# Substitutions in a minibinder against a fructose phosphotransferase

The target is protein-N(pi)-phosphohistidine--D-fructose phosphotransferase from Gammaproteobacteria.

Target sequence: MIKLHISAVTACISGVAHTYMAATQLEKIAPSRNWQIKVETQGALGIENELQPDDIAQSDVVLLIHNTAIKMPERFEKCRCIEMDISQFLLNNNKLCQAVEKIMLRPQGTRVVLD

Starting binder: NPQGLATMRDLVKFITRKAERIIERYESGESSADELVRDLRRLIRFAKQAYKENMAFHEKHGIDPFPDGEEDLLQ

The predicted pose of the binder on its target:
């Protein structure tokens, strides 16, 4: 597996458990897939681990795992973006992982919405 | 394992890490005693709510919240 630089944002309506559990799950699956990942959380504790312009510029793929509007979505306008419902991701991440492999065959700016 | 499903152990680790950071900021002089108390109170409220939401999610979807008998971590 080639190394991928991945940025992610998690956000849920309550901003509590799902936001942070999704971030944890992304960090748990990343090593076995050779992902270098940085996850920004937008939840009850405020915006944490905020993605900087350099993080975004270096990203091969951006993952938007949410069920509420994320803040500053314009940052990702020119990126390969995969969007997925946060509850669906927490139940089964296989679709997301497969989508990452597929989107690498597409140009920057490609957007995929799962489910 | 490649599933990577989040568990109640993961919630405990997350809360523990946040608490450690709050204490570190105070001990390093980055925060005041008032900020320490404020941040810990916010973390306690967060932890109670996150526990309820995470348990409800696991129950709704038939997921074992304490795989491998990890329930002891919360006693």
């Amino acid at each position: 597996m080639i190394k991928l630089h991945i940025s992610a944002v998690t956000a849920c309506i309550s901003g509590v458990a799902h936001t942070y559990m999704a971030a944890t799950q992304l960090e748990k699956i990343a090593p076995s897939r050779n992902w270098q990942i940085k996850v920004e959380t937008q939840g009850a504790l405020g915006i944490e681990n905020e993605l900087q312009p350099d993080d975004i510029a270096q990203s091969d793929v951006v993952l938007l795992i949410h069920n509420t509007a994320i803040k500053m979505p314009e940052r990702f306008e020119k990126c390969r973006c995969i969007e997925m419902d946060i509850s669906q991701f927490l139940l089964n991440n296989n679709k997301l992982c497969q989508a990452v492999e597929k989107i690498m065959l597409r140009p920057q700016g490609t957007r995929v919405v799962l489910d | 394992n490649p599933q990577g499903l989040a568990t109640m152990r993961d919630l405990v680790k997350f809360i523990t890490r946040k608490a450690e950071r709050i204490i570190e900021r105070y001990e390093s002089g980055e925060s005041s005693a008032d900020e320490l108390v404020r941040d810990l109170r916010r973390l306690i409220r967060f932890a109670k709510q996150a526990y309820k939401e995470n348990m409800a999610f696991h129950e709704k979807h038939g997921i074992d919240p304490f795989p491998d008998g990890e329930e002891d971590l919360l006693q």

All structures and outcomes here are computed predictions, not measurements.

## Round 1: H61V

Binder H61, in helix 2, rests against target L91. The H61V variant's predicted binding is weaker than that of the parent (the best design so far), which stays unchanged. The variant cannot be placed reliably on the target. Valine is short, nonpolar and a poor helix former, any of which could matter.

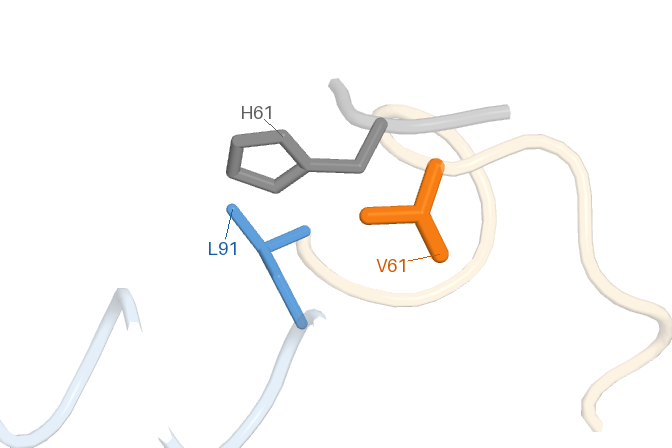
H61V beside target L91, with the old side chain in gray, the new one in orange and target residues in blue. Each close-up shows one of several predicted models, with close polar atoms joined by dashes; a bond that most other predictions lack is treated as absent in the text.

## Round 2: F46M

Binder F46, in helix 2, lies against target V16, Y20 and L45. Under F46M, predicted affinity moves downward, so phenylalanine stays. No dependable model of the complex emerges, but a flexible methionine probably covers this hydrophobic patch less well than a broad, rigid ring.

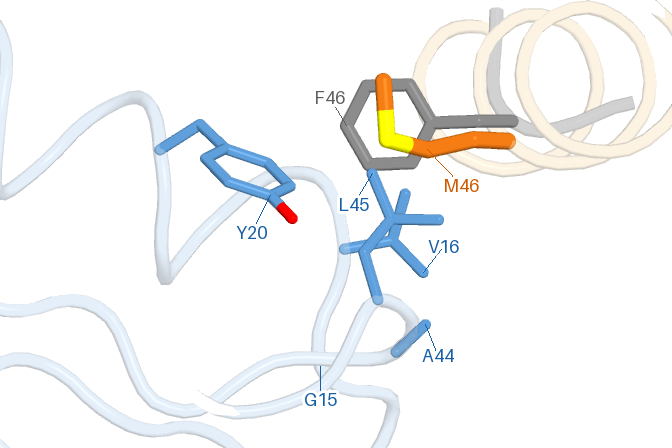
F46M with target V16, Y20, A44 and L45.

## Round 3: H61F

H61F puts a larger, nonpolar ring where the binder's histidine meets target L91. Against the parent, the variant is predicted to bind more weakly and is dropped. Its contacts are uncertain. A ring alone apparently cannot replace histidine, whose polarity may count.

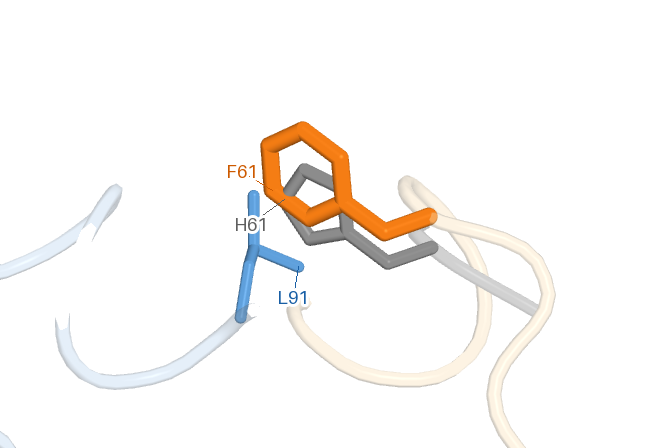
H61F next to target L91.

## Round 4: G4N

G4, in the binder's N-terminal loop, only grazes target Q25, K28 and I29. The G4N variant's computed binding is on par with that of the parent, which keeps glycine. Asparagine brushes the same residues just as lightly, so it seems to find nothing to grip.

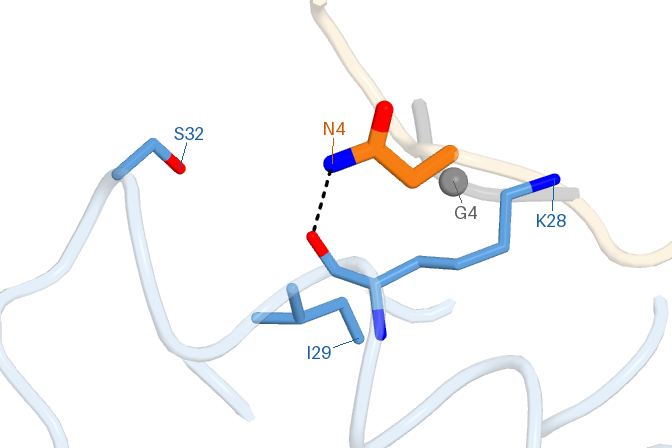
G4N near target K28, I29 and S32.

## Round 5: E53H

Binder E53, in helix 2, hydrogen bonds to target S14 and the backbone of A17, and touches V16. With E53H, modelled affinity falls, and glutamate is retained. The bound arrangement is unclear. Histidine likely lacks the reach and charge that let a carboxylate engage a hydroxyl and a backbone amide together.

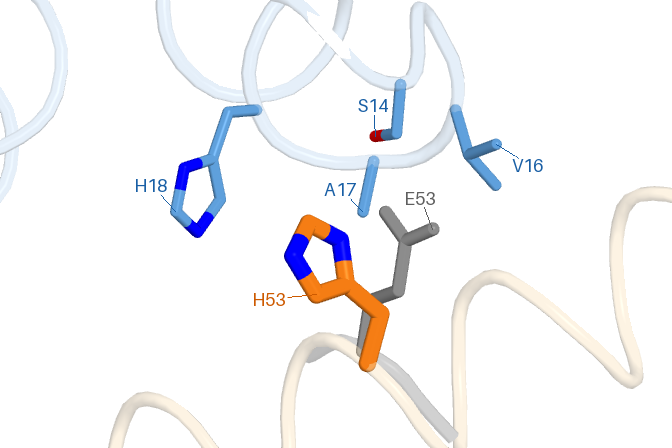
E53H with target S14, V16, A17 and H18.

## Round 6: K18N

Binder K18, in helix 1, forms a salt bridge with target E48. Compared with the parent, the K18N variant is expected to bind more weakly and is set aside. There is no trustworthy structure to inspect, but a short, neutral asparagine presumably forfeits the charge pair.

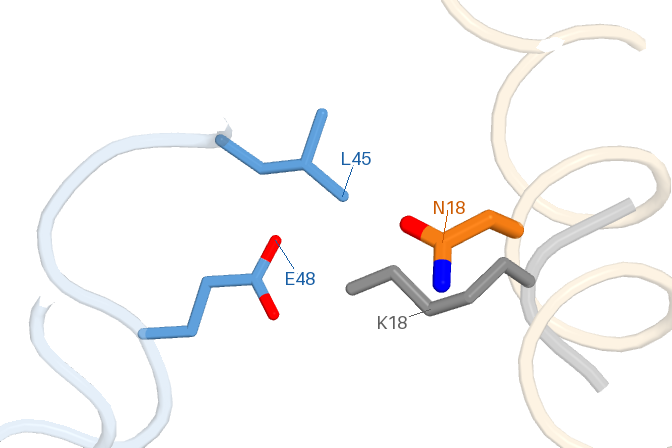
K18N near target L45 and E48.

## Round 7: K18R

K18R replaces the same binder lysine, the partner of target E48, with arginine. Predicted binding is about level with that of the parent, so lysine remains. Arginine also forms the salt bridge. Taken with K18N, this suggests that a long, positive side chain matters more than which one it is.

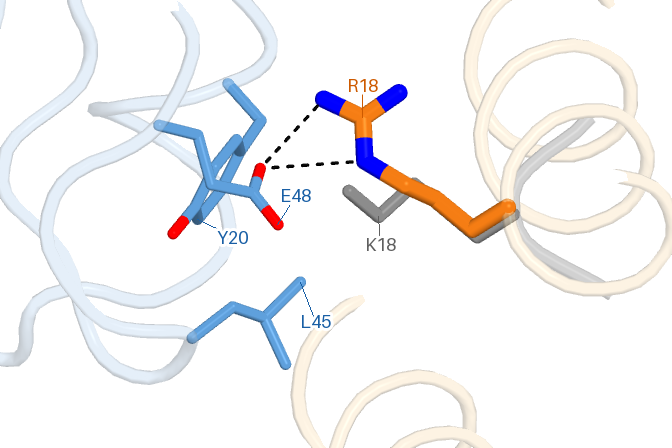
K18R with target Y20, L45 and E48.

## Round 8: A6L

A6, in the binder's loop, sits against target M21. Under A6L, computed affinity declines, and the parent stands. The variant has no well-defined position on the target. Leucine may be too bulky for a spot where the loop runs close to the target helix.

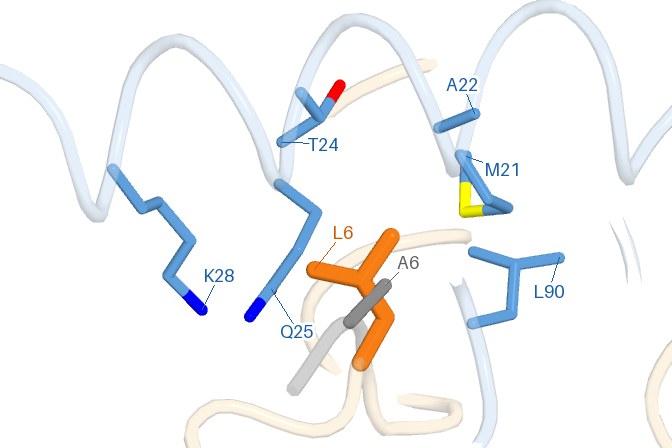
A6L among target M21, T24, Q25, K28 and L90.

## Round 9: E53Q

E53Q keeps the shape but removes the charge of the binder glutamate that bonds to target S14 and the A17 backbone. The variant is predicted to bind less tightly than the parent and is not kept. Its contacts cannot be assigned with confidence. Since both glutamine and histidine fall short, the carboxylate itself is probably what this site favors.

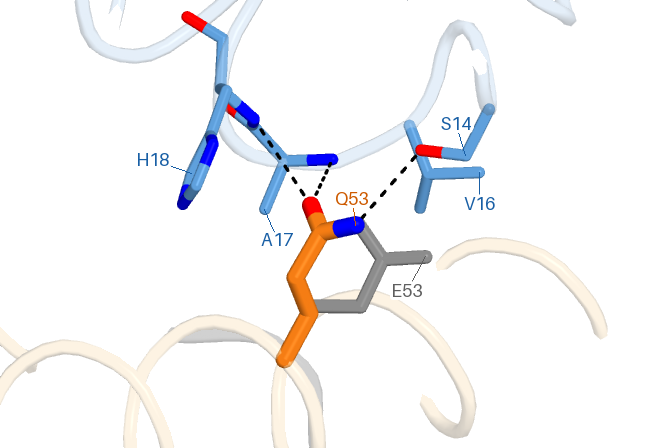
E53Q beside target S14, V16, A17 and H18.

## Round 10: D10P

Binder D10, in helix 1, touches target T24 and K28 and forms a salt bridge with the latter. The D10P variant's modelled binding is weaker than the parent's, so aspartate stays. No reliable complex is obtained. Proline removes the charge and can distort a helix, and this round cannot separate the two effects.

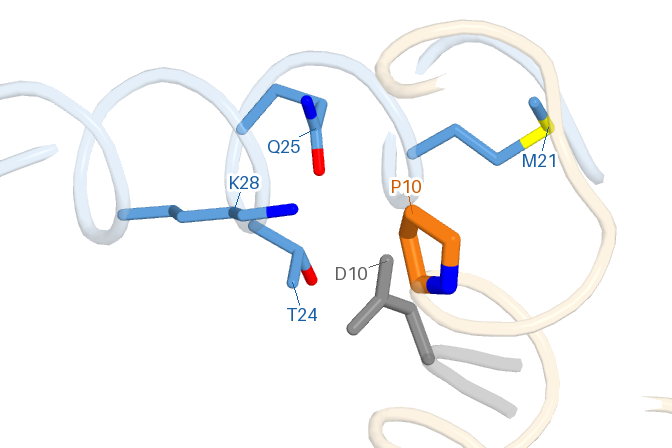
D10P with target M21, T24, Q25 and K28.

## Round 11: A50W

Binder A50, in helix 2, contacts target A17. Under A50W, predicted affinity hardly moves, and the substitution is not adopted. Tryptophan reaches target Y20 and M21 as well as A17. Elsewhere, binder A6 picks up target T24, and binder E53 shifts its packing from target V16 to A17. A large ring evidently fits, but the contacts do not explain why it brings no gain.

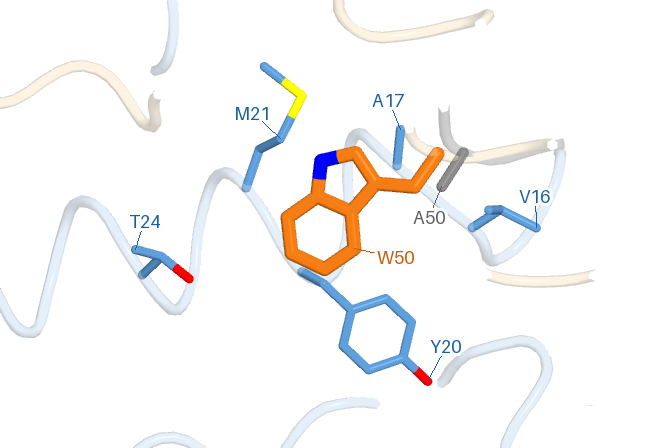
A50W among target V16, A17, Y20, M21 and T24.

## Round 12: L5R

L5, in the binder's loop, hydrogen bonds through its backbone to target K28. Set against the parent, the L5R variant is predicted to bind tighter, and it becomes the new parent.

Arginine keeps that bond and adds hydrogen bonds to the backbone of target L90 and L91. Nearby, binder Q3 gains a bond from its backbone to target Q25, contact with target N92 and a bond to the target backbone at N93. The long arginine side chain, a good donor to carbonyl oxygens, likely ties the loop to a second part of the target and helps Q3 settle.

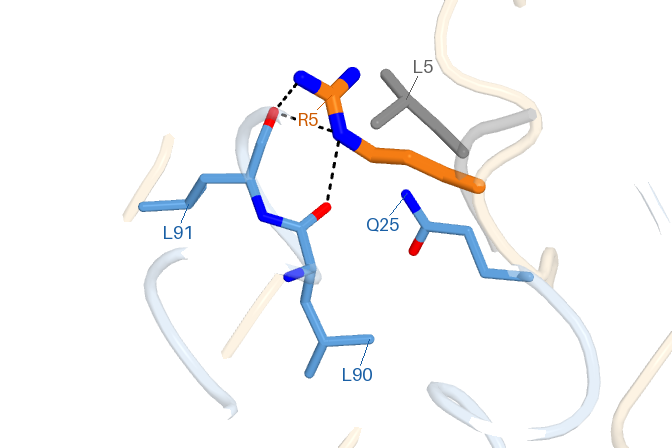
L5R with target Q25, L90 and L91.

## Round 13: H61M

In the parent carrying R5, binder H61 still leans on target L91. The H61M variant's computed binding is far weaker, and histidine is kept. The variant's placement is unresolved. Like valine and phenylalanine, methionine is hydrophobic, which suggests that this position prefers polarity despite facing a leucine. The known contacts do not account for the size of the drop.

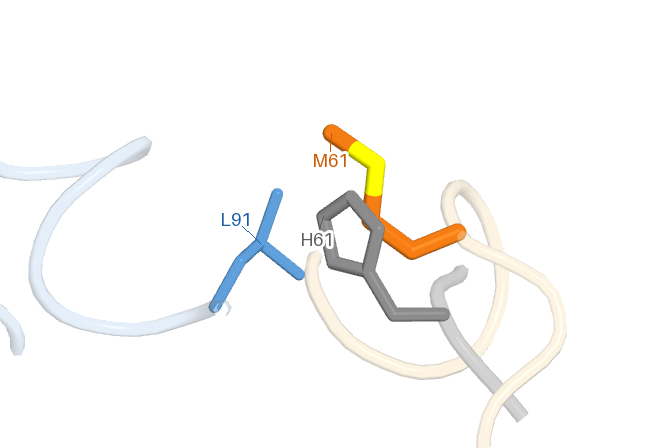
H61M beside target L91.

## Round 14: A50Y

Binder A50 only skims target V16 and A17 in the current parent. Under A50Y, predicted affinity moves upward, and the substitution is carried forward with L5R. Tyrosine lies against target A17 and M21, probably filling space that alanine leaves empty. Tryptophan reaches these residues too without a benefit, so tyrosine may be the better size, although the two are tested in different parents.

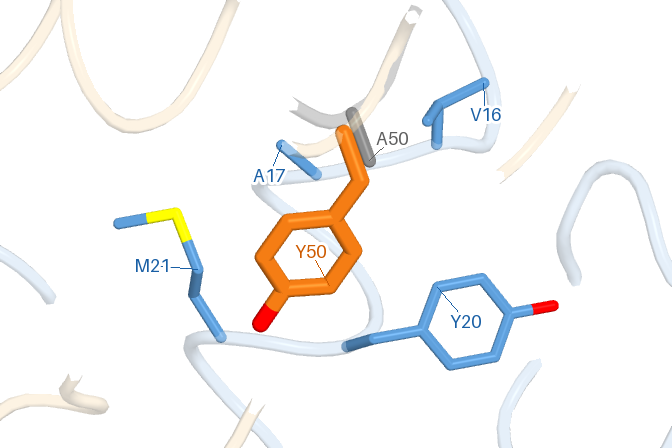
A50Y with target V16, A17, Y20 and M21.

## Round 15: H61N

H61N puts a small amide in place of the binder histidine adjoining target L91. Variant and parent are predicted to bind about the same, and H61 remains. Asparagine preserves the L91 contact. It shares histidine's polarity, which may be why it is tolerated where valine, phenylalanine and methionine are not, though the parent has changed since those rounds.

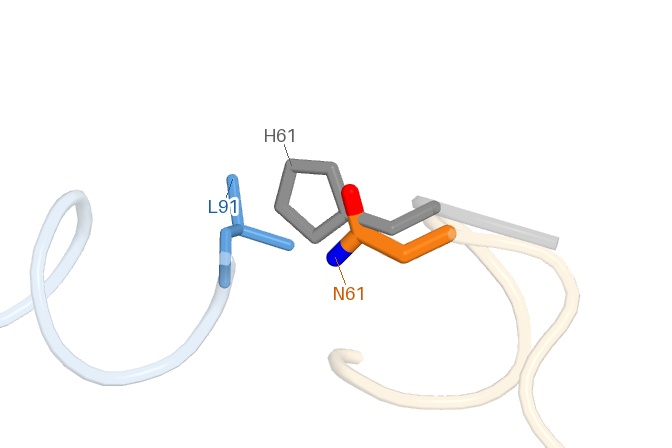
H61N next to target L91.

## Round 16: Q3H

Q3, in the binder's loop, touches target N92 and bonds through its backbone to target Q25 and N93. Its side chain also bonds to both the backbone and side chain of N93. The Q3H variant's expected binding is weaker than the parent's, so glutamine stays. Histidine retains the N92 contact and the bonds made by the binder backbone, but loses those from the side chain. The ring probably cannot match the reach and geometry of glutamine's amide.

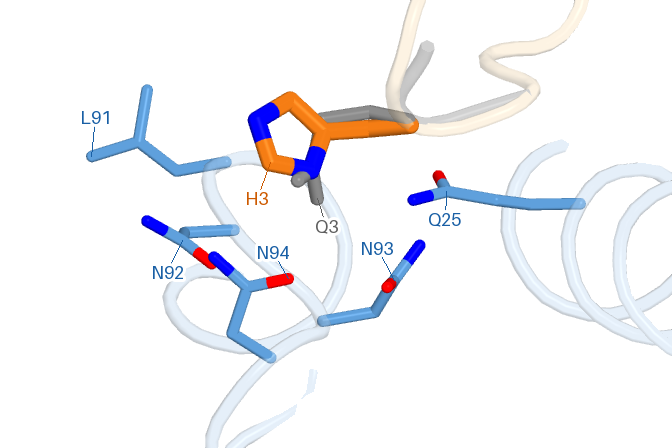
Q3H with target Q25, N92 and N93.

## Round 17: N54F

Binder N54, in helix 2, rests on target M21. With N54F, modelled affinity rises, and the substitution is kept. Phenylalanine also meets M21, while binder Y50, a helical turn away, gains contact with target V16. An aromatic ring likely suits the nonpolar methionine better than an amide does, and it may help position the tyrosine.

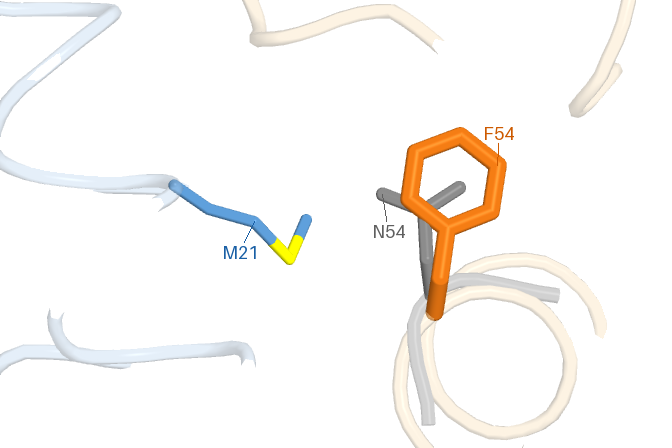
N54F against target M21.

## Final design: L5R, A50Y and N54F

The best design carries these three substitutions and has a confidently modelled interface. It is predicted to bind far better than the starting binder.

Final sequence: NPQGRATMRDLVKFITRKAERIIERYESGESSADELVRDLRRLIRFAKQYYKEFMAFHEKHGIDPFPDGEEDLLQ

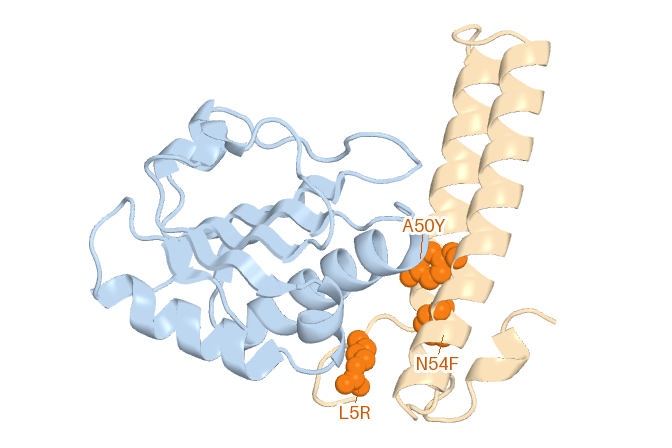
The final complex, with the target in pale blue, the binder in pale orange and the L5R, A50Y and N54F side chains as orange spheres.

## What this target wants from a binder

The predictions favor an aromatic face on helix 2. Binder F46 covers target V16, Y20, A44 and L45, binder Y50 covers target V16, A17 and M21, and binder F54 joins it on M21. Binder F14 (on target Y20 and L45) and F57 (on target H18, M21, L90 and L91) extend this surface, though neither is varied here.

Around it, the models favor specific polar partners. Binder position 53 does best with glutamate for target S14 and the A17 backbone, and position 18 with lysine or arginine for target E48. Binder D10 pairs with target K28, and position 61 accepts histidine or asparagine beside target L91. In the binder's loop, glutamine at 3 bonds to target N93, arginine at 5 reaches the backbone of target L90 and L91, and a small alanine at 6 fits against target M21 and T24.

In the binder, the predictions argue against hydrophobic residues at 61, loss of charge at 18 or 53, methionine at 46, proline at 10, leucine at 6 and histidine at 3.